The target is a tautomerase cis-CaaD-like domain-containing protein from Mytilinidiaceae.

Target sequence: MPFYDIHHHFPLDQTQRGEIASRITALHCTHFTTPSLFLNIRFTQDDAKNISTYVGGERVGINYIHAHIRPRKTPADSEVRELYNSLIIQIAAIWQDILGYSAYRETGSLETPMNPHSVFVLDDIAAGYEQGFLLPEAGGDKRWIEENMREFERRANAEAPCEDHDMQRLVKEIHAREDLS

Starting minibinder sequence: MYRIKEEKFTDREVRNLISLLEYWKEYGEAPPNYKGTVYEAVLDAAEAAESAEARRAVLDELIAQAEEILERRK

Co-folded model of the target and the binder:
């Protein structure tokens, strides 16, 4: 039940932001048993007049992604580290596919203003609250869904004026995804 | 007056071109490392401008052309 905090230096429109958000959501849901309703992404653009990022002591505008996720194991666990590295590489690839150049260039001379400067996984969500629910520990999602399925369905079936379109989408996704049911 | 050769660009590339042109307008500097990319000819047209005022006019015209391309492509 992650929070992706995406900062970009260059102007992006809602189509570009939407494509990035859609692809990162699908990627995360492929790697984890997370329902897409509980995947959060925020875009923030730098103020062109007030760049506040520094790299190597130099003030520069950069694009970067902080992926906040629930802790699974210590960072020294090589299996967990490989999972995080795989996620990071695929996030960078999504970004470059949507915003990068069509031809790959080597090293920093291939850096474009639209490429990500950095992607970090921060496994720092110790606890959370979303949609009226306390979140499970990482890996407990399927059991948590089973425990709350009646409440999900109750809210999804609510009539006007209490209609809950988010819960309708969640229940539909749970039925469609074998890894959630 | 430079005319964007729209057949060289996917829809994603046209949007990215707008982002690169808007960057130039906002920061007063050309995007780095654009030579050798599909965007080179368009950005070279802006680079060729005689002054900052002329360049802003070229950037505005190129953005308008790119937006028109997206509008026609839906």
């Amino acid at each position: 039940m992650p929070f992706y905090d995406i900062h970009h230096h260059f102007p992006l429109d809602q189509t570009q932001r939407g494509e990035i958000a859609s692809r990162i959501t699908a990627l995360h849901c492929t790697h984890f048993t997370t329902p897409s309703l509980f995947l959060n992404i925020r875009f923030t653009q730098d103020d062109a007049k007030n760049i506040s990022t520094y790299v190597g002591g130099e003030r520069v505008g950069i694009n970067y992604i902080h992926a906040h996720i629930r802790p699974r194991k210590t960072p020294a666990d090589s299996e967990v580290r490989e999972l995080y590295n795989s996620l990071i590489i695929q996030i960078a690839a999504i970004w470059q596919d949507i915003l990068g150049y069509s031809a790959y260039r080597e090293t920093g001379s291939l850096e474009t203003p639209m490429n990500p400067h950095s992607v970090f996984v921060l496994d720092d969500i110790a606890a959370g609250y979303e949609q009226g629910f306390l979140l499970p520990e990482a890996g407990g999602d399927k059991r948590w869904i089973e425990e709350n399925m009646r409440e999900f369905e109750r809210r999804a079936n609510a009539e006007a004026p209490c209609e809950d379109h988010d819960m309708q989408r969640l229940v539909k996704e749970i039925h469609a995804r074998e890894d959630l049911s | 007056m430079y005319r964007i050769k729209e057949e060289k660009f996917t829809d994603r590339e046209v949007r990215n071109l707008i982002s690169l042109l808007e960057y130039w307008k906002e920061y007063g500097e050309a995007p780095p490392n654009y030579k050798g990319t599909v965007y080179e000819a368009v950005l070279d047209a802006a680079e060729a401008a005689e002054s900052a005022e002329a360049r802003r006019a070229v950037l505005d015209e190129l953005i308008a052309q790119a937006e028109e391309i997206l509008e026609r492509r839906k």

Every structure and binding outcome described here is a computational prediction, and none has been measured in an experiment.

## Mutant 1: S19R

Ser19, in the binder's first helix, hydrogen-bonds to the target's Gln16 and to the backbone of its Pro11. Replacing it with arginine is expected to reduce affinity.

The mutant cannot be placed reliably on the target, so its contacts are unknown. A serine that reaches the target's backbone probably sits in close quarters, with little room for a long, charged side chain. The starting design remains the incumbent, the best design so far.

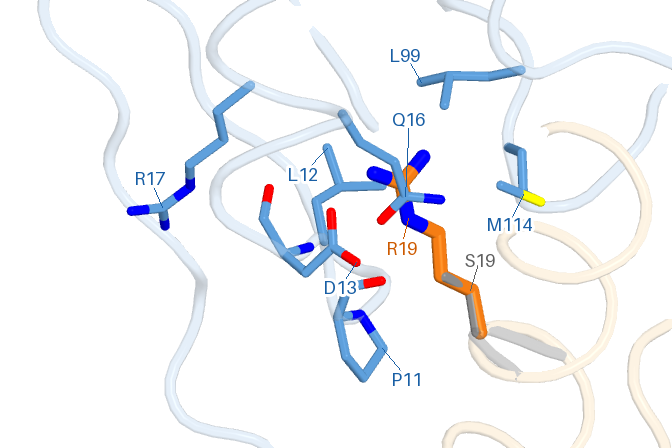
S19R laid onto the incumbent's pose near target Pro11, Asp13 and Gln16, with the old side chain in gray, the new one in orange and target residues in blue. In every panel, a dashed line is a polar contact in that particular model; the text counts only contacts that most of the models share.

## Mutant 2: Y39R

In the binder's second helix, Tyr39 rests against the target's Tyr101. An arginine here is expected to reduce affinity sharply.

Again no dependable complex emerges. The likely cost is the loss of a broad aromatic surface, which a flexible, charged side chain replaces poorly. Tyr39 stays.

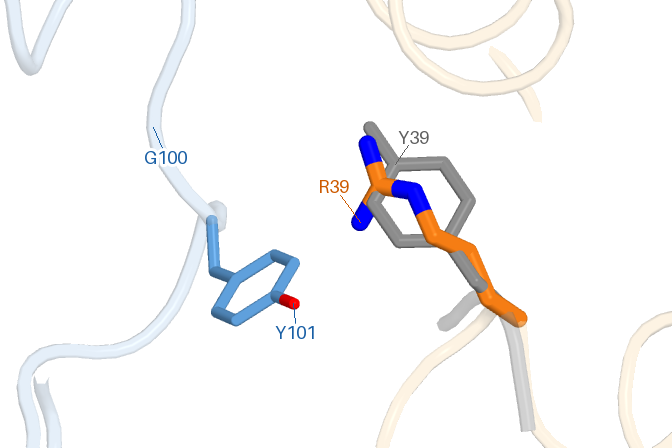
Y39R laid onto the incumbent's pose beside target Gly100 and Tyr101.

## Mutant 3: N33G

Asn33 lies in the loop between the binder's first two helices and only brushes target Tyr101, Ser109 and Glu111. With glycine in its place, affinity is expected to stay about the same.

Gly33 keeps a faint contact with target Tyr101, while binder Pro31 loses its packing against target Pro113. The asparagine side chain seems to contribute little in this pose, and removing it creates no new interaction. The incumbent is unchanged.

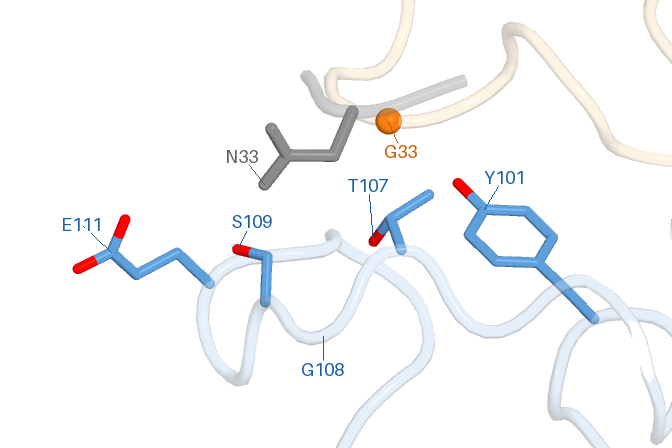
N33G near target Tyr101, Ser109 and Glu111.

## Mutant 4: K74A

Lys74, the binder's last residue, has no lasting contact with the target. Shortening it to alanine is expected to leave affinity essentially unchanged.

The alanine makes no lasting contact either. A chain end away from the interface presumably has little influence on it, and the substitution is not adopted.

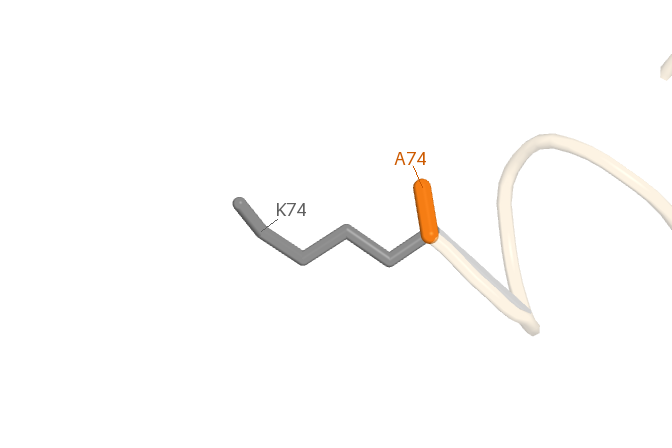
K74A, with no target residue close enough to be drawn.

## Mutant 5: N33L

This mutant places leucine at binder Asn33, the loop residue that grazes target Tyr101, Ser109 and Glu111. The substitution is expected to reduce affinity greatly.

The prediction gives no trustworthy pose. Since glycine is tolerated, the loss of the asparagine amide is an unlikely cause. More plausibly, a branched hydrophobic group crowds the polar target loop or disfavors the shape of the binder's own loop. Asn33 remains.

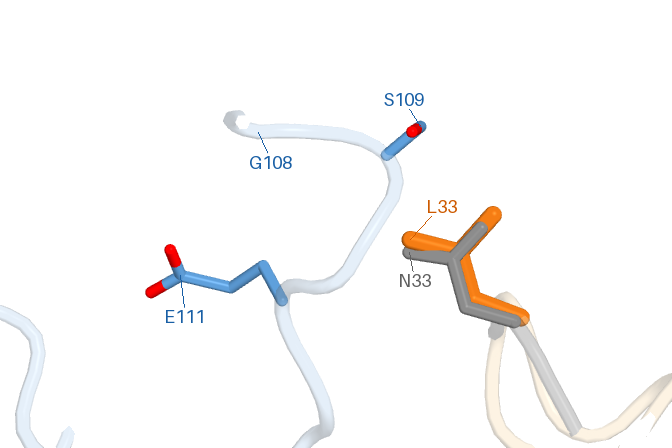
N33L laid onto the incumbent's pose next to target Gly108, Ser109 and Glu111.

## Mutant 6: E26M

Glu26, late in the binder's first helix, makes only glancing contact with target Pro11, Gln45 and Ala48. Methionine at this position is expected to enhance affinity greatly.

Met26 settles against the ring of target Pro11. Elsewhere, binder Tyr27 gains a hydrogen bond to target Gln45, and binder Arg12 gains one to the backbone of target Asp97. A long, flexible, nonpolar side chain probably covers this patch better than a carboxylate, which is costly to strip of water and may be repelled by the target's nearby Asp46. This mutant becomes the incumbent.

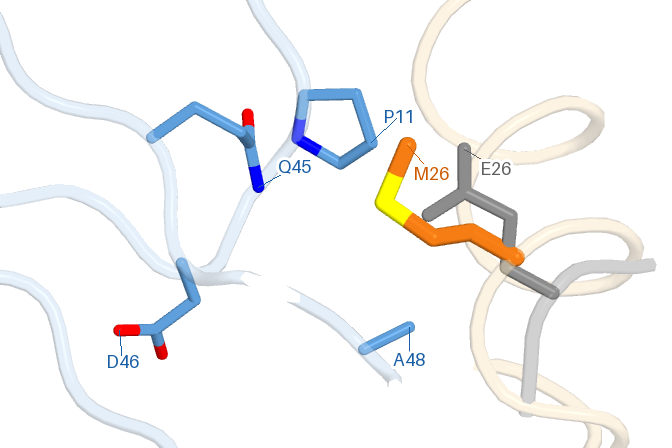
E26M among target Pro11, Gln45, Asp46 and Ala48.

## Mutant 7: M26S

The incumbent's Met26, which lies against target Pro11, now becomes serine. A large reduction in affinity is expected.

Ser26 just reaches target Ala48. Binder Tyr27 gains packing against target Ile51 but loses its hydrogen bond to target Gln45. Serine is uncharged like methionine, so removing the original negative charge does not appear to be enough. The position seems to need nonpolar reach as well, and Met26 is kept.

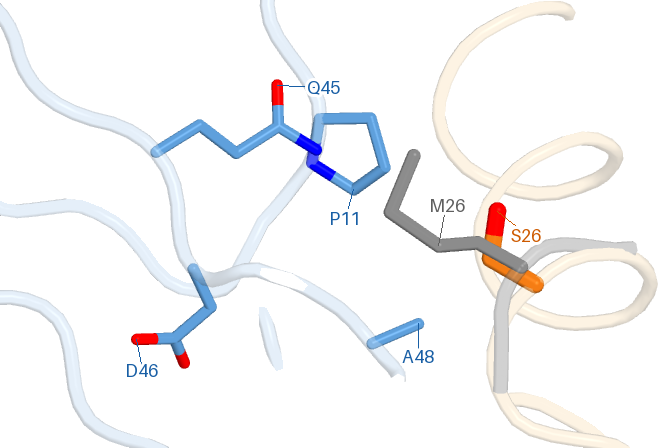
M26S with target Pro11, Gln45, Asp46 and Ala48.

## Mutant 8: R12E

Arg12, in the binder's first helix, forms salt bridges with target Glu19 and Asp97, hydrogen-bonds to the Asp97 backbone and leans on target Ile98. It also lies close to the like charge of target Arg23. Reversing its charge with glutamate is expected to reduce affinity.

Glu12 retains only a light touch on target Ile98. Binder Asn16 loses its hydrogen bond to the Ile98 backbone, and binder Leu20 comes away from target Tyr101 and Met114, although binder Tyr39 picks up target Tyr104. Any relief near target Arg23 is probably outweighed by placing a shorter, negative side chain near acidic residues. Arg12 is retained.

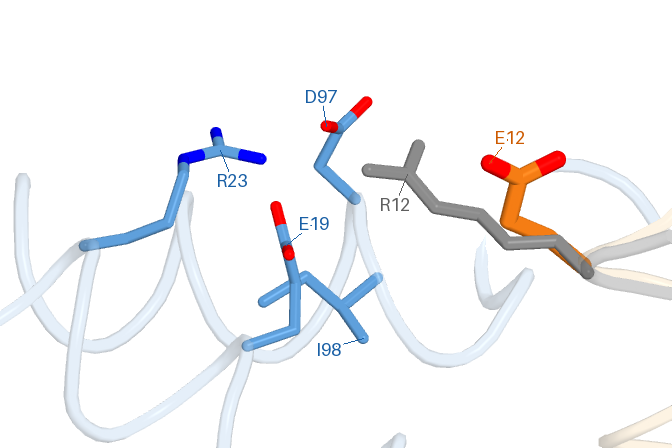
R12E near target Glu19, Arg23, Asp97 and Ile98.

## Mutant 9: S19V

In the incumbent, binder Ser19 sits against target Phe10 while hydrogen-bonding to target Gln16 and the Pro11 backbone. Valine is expected to reduce affinity severely.

No reliable binding mode is found. Valine has no hydroxyl for those hydrogen bonds, and it adds a branch close to the helix backbone. Together with S19R, this suggests a snug site that needs both small size and polarity, so the serine stays.

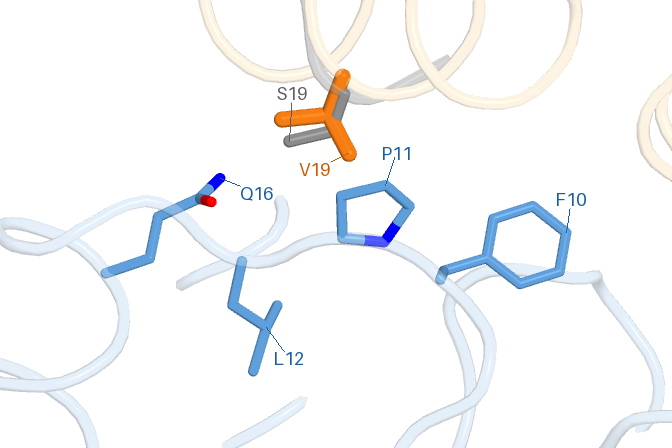
S19V with target Phe10, Pro11, Leu12 and Gln16.

## Mutant 10: Y23V

One helical turn along, binder Tyr23 lies across target His9, Pro11 and Pro113. Changing it to valine is expected to reduce affinity substantially.

The mutant's position on the target is too uncertain to read contacts from. Aromatic rings stack well with proline and histidine, and valine, though hydrophobic, is probably too short to span these separate parts of the target chain. The incumbent stands.

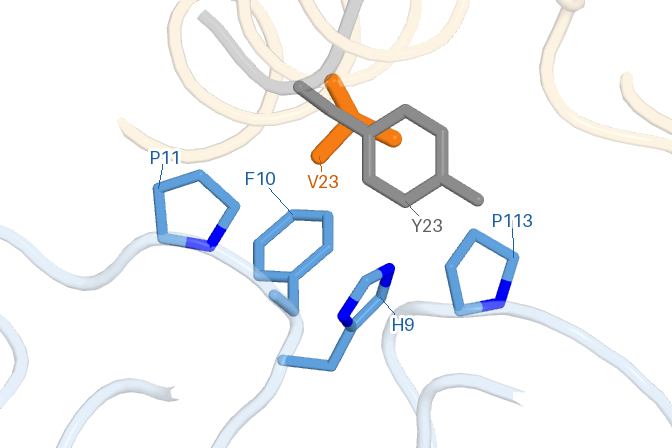
Y23V beside target His9, Phe10, Pro11 and Pro113.

## Mutant 11: Y23R

Here arginine replaces the same binder tyrosine, whose ring meets target His9, Pro11 and Pro113. The expected result is a steep reduction in affinity.

This complex is also poorly defined. Arginine has the length that valine lacks, but it brings a charge and much more flexibility. The two results suggest that neither length nor hydrophobicity alone can stand in for a broad, rigid ring. Tyr23 is kept.

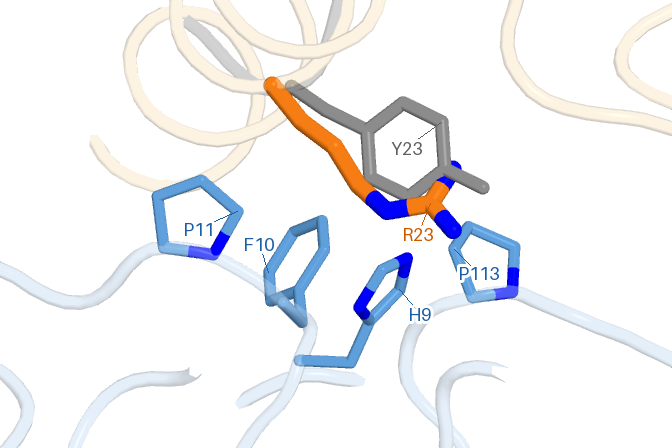
Y23R laid onto the incumbent's pose against target His9, Phe10, Pro11 and Pro113.

## Mutant 12: N33G

Glycine is tried again at binder position 33, now in the design carrying Met26, where Asn33 hydrogen-bonds to the backbone of target Glu111. In this background the substitution is expected to enhance affinity.

Gly33 forms a main-chain hydrogen bond with the backbone of target Ser109. Some packing is given up: binder Leu20 leaves target Tyr101 and Met114, and binder Tyr23 leaves target Pro113. Having no side chain may let the two loops approach closely, which would also fit the result with leucine. The same substitution was neutral in mutant 3, where this bond did not form, so its value seems to depend on the pose set by the rest of the binder. E26M+N33G becomes the incumbent.

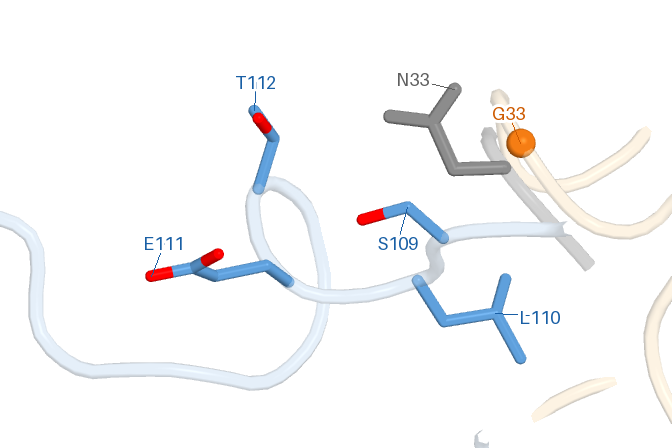
N33G alongside target Ser109, Leu110, Glu111 and Thr112.

## Mutant 13: R15K

Arg15, in the binder's first helix, formed a salt bridge with target Asp13 in the starting design, but in the incumbent it simply lies against target Thr15. Lysine in its place is expected to reduce affinity markedly.

Lys15 only skims target Thr15. The positive charge is preserved, so the arginine's greater reach and flat guanidinium group may be what matters. The small change in contacts does not fully explain so large an effect. Arg15 stays.

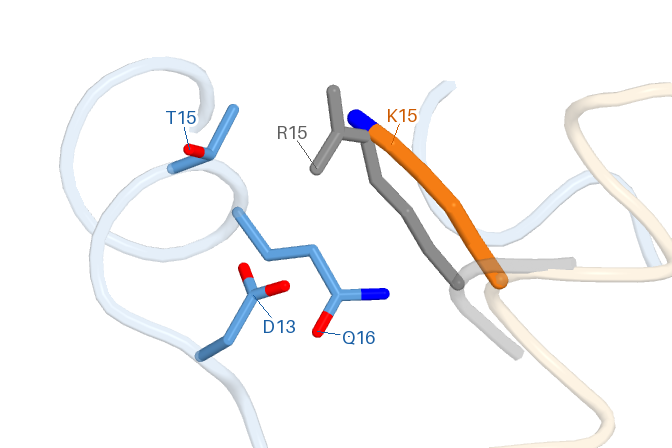
R15K near target Asp13, Thr15 and Gln16.

## Mutant 14: R15Q

Glutamine is next substituted for binder Arg15, the side chain resting on target Thr15. Affinity is expected to be greatly reduced.

Gln15 makes only slight contact with target Thr15 and Gln16. It is shorter than arginine and uncharged, and like lysine it loses the close packing. Both results are consistent with a need for arginine's particular shape, and the incumbent is retained.

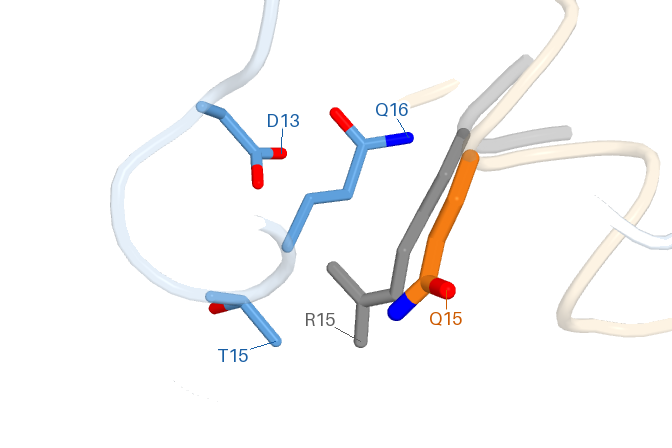
R15Q with target Asp13, Thr15 and Gln16.

## Mutant 15: T37M

Thr37, in the binder's loop just before the second helix, nestles against target Gly108 and Leu110. Methionine here is expected to make little difference to affinity.

Met37 reaches a different set of target residues: Tyr104, Pro113 and Met114. Binder Tyr23 regains target Pro113, while binder Met26 loses its contact with target Gln45. The gains and losses appear to cancel, a reminder that new contacts need not add up to a better design. Thr37 is kept.

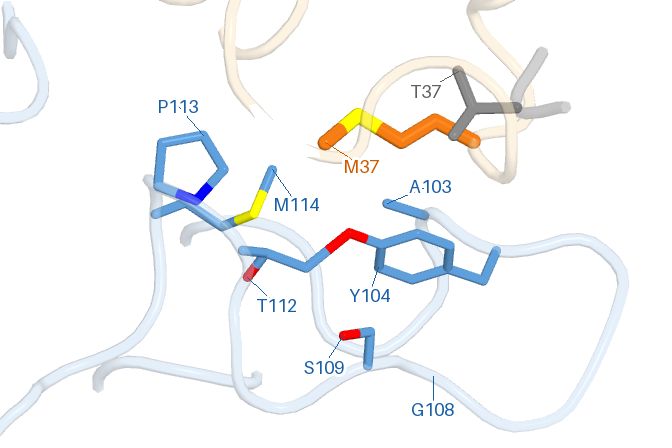
T37M among target Tyr104, Gly108, Pro113 and Met114.

## The final design

The best design overall is E26M+N33G. Its interface is predicted with confidence, and it is expected to have much greater affinity than the starting design.

Final sequence: MYRIKEEKFTDREVRNLISLLEYWKMYGEAPPGYKGTVYEAVLDAAEAAESAEARRAVLDELIAQAEEILERRK

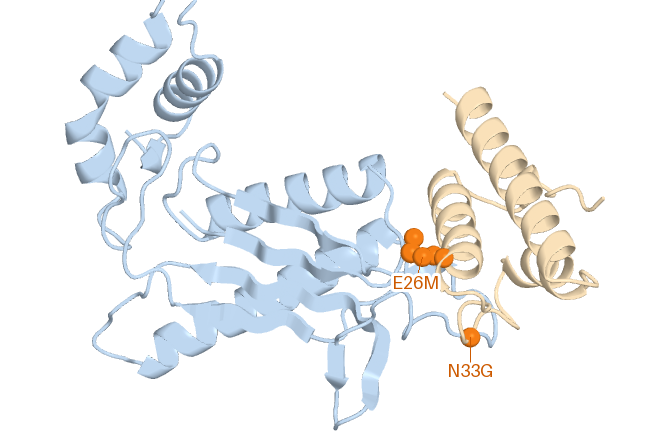
The final complex, with the target in pale blue, the binder in pale orange and the positions that differ from the start as orange spheres.

## What this target wants from a binder

The predictions favor a helix laid along the target's His9 to Gln16 stretch. At its center, binder position 19 needs a small polar side chain, with serine bonding to target Gln16 and the Pro11 backbone. Position 23 needs a broad ring, with tyrosine covering target His9 and Pro11. Position 26 favors a long, nonpolar methionine, which meets target Pro11 at first and Gln45 in the final pose.

Earlier in the helix, arginine is preferred at binder position 12, beside target Asp97 and Ile98, and at position 15, against target Thr15. Neither forms a salt bridge in the final pose, so reach and hydrogen bonding or packing may matter as much as charge. Binder Asn16, Leu20 and Tyr27 also contribute to the modelled interface, though none was varied.

Beyond the helix, the predictions favor glycine at binder position 33 once Met26 is present, pairing with the backbone of target Ser109. Tyrosine is preferred to arginine at position 39, where it finally rests on target Leu110. Position 37 accepts threonine or methionine, and the last residue accepts lysine or alanine.

The choices to avoid in the binder are a negative charge at 12, lysine or glutamine at 15, larger side chains at 19, loss of the ring at 23 or 39, a short or acidic residue at 26, and leucine at 33.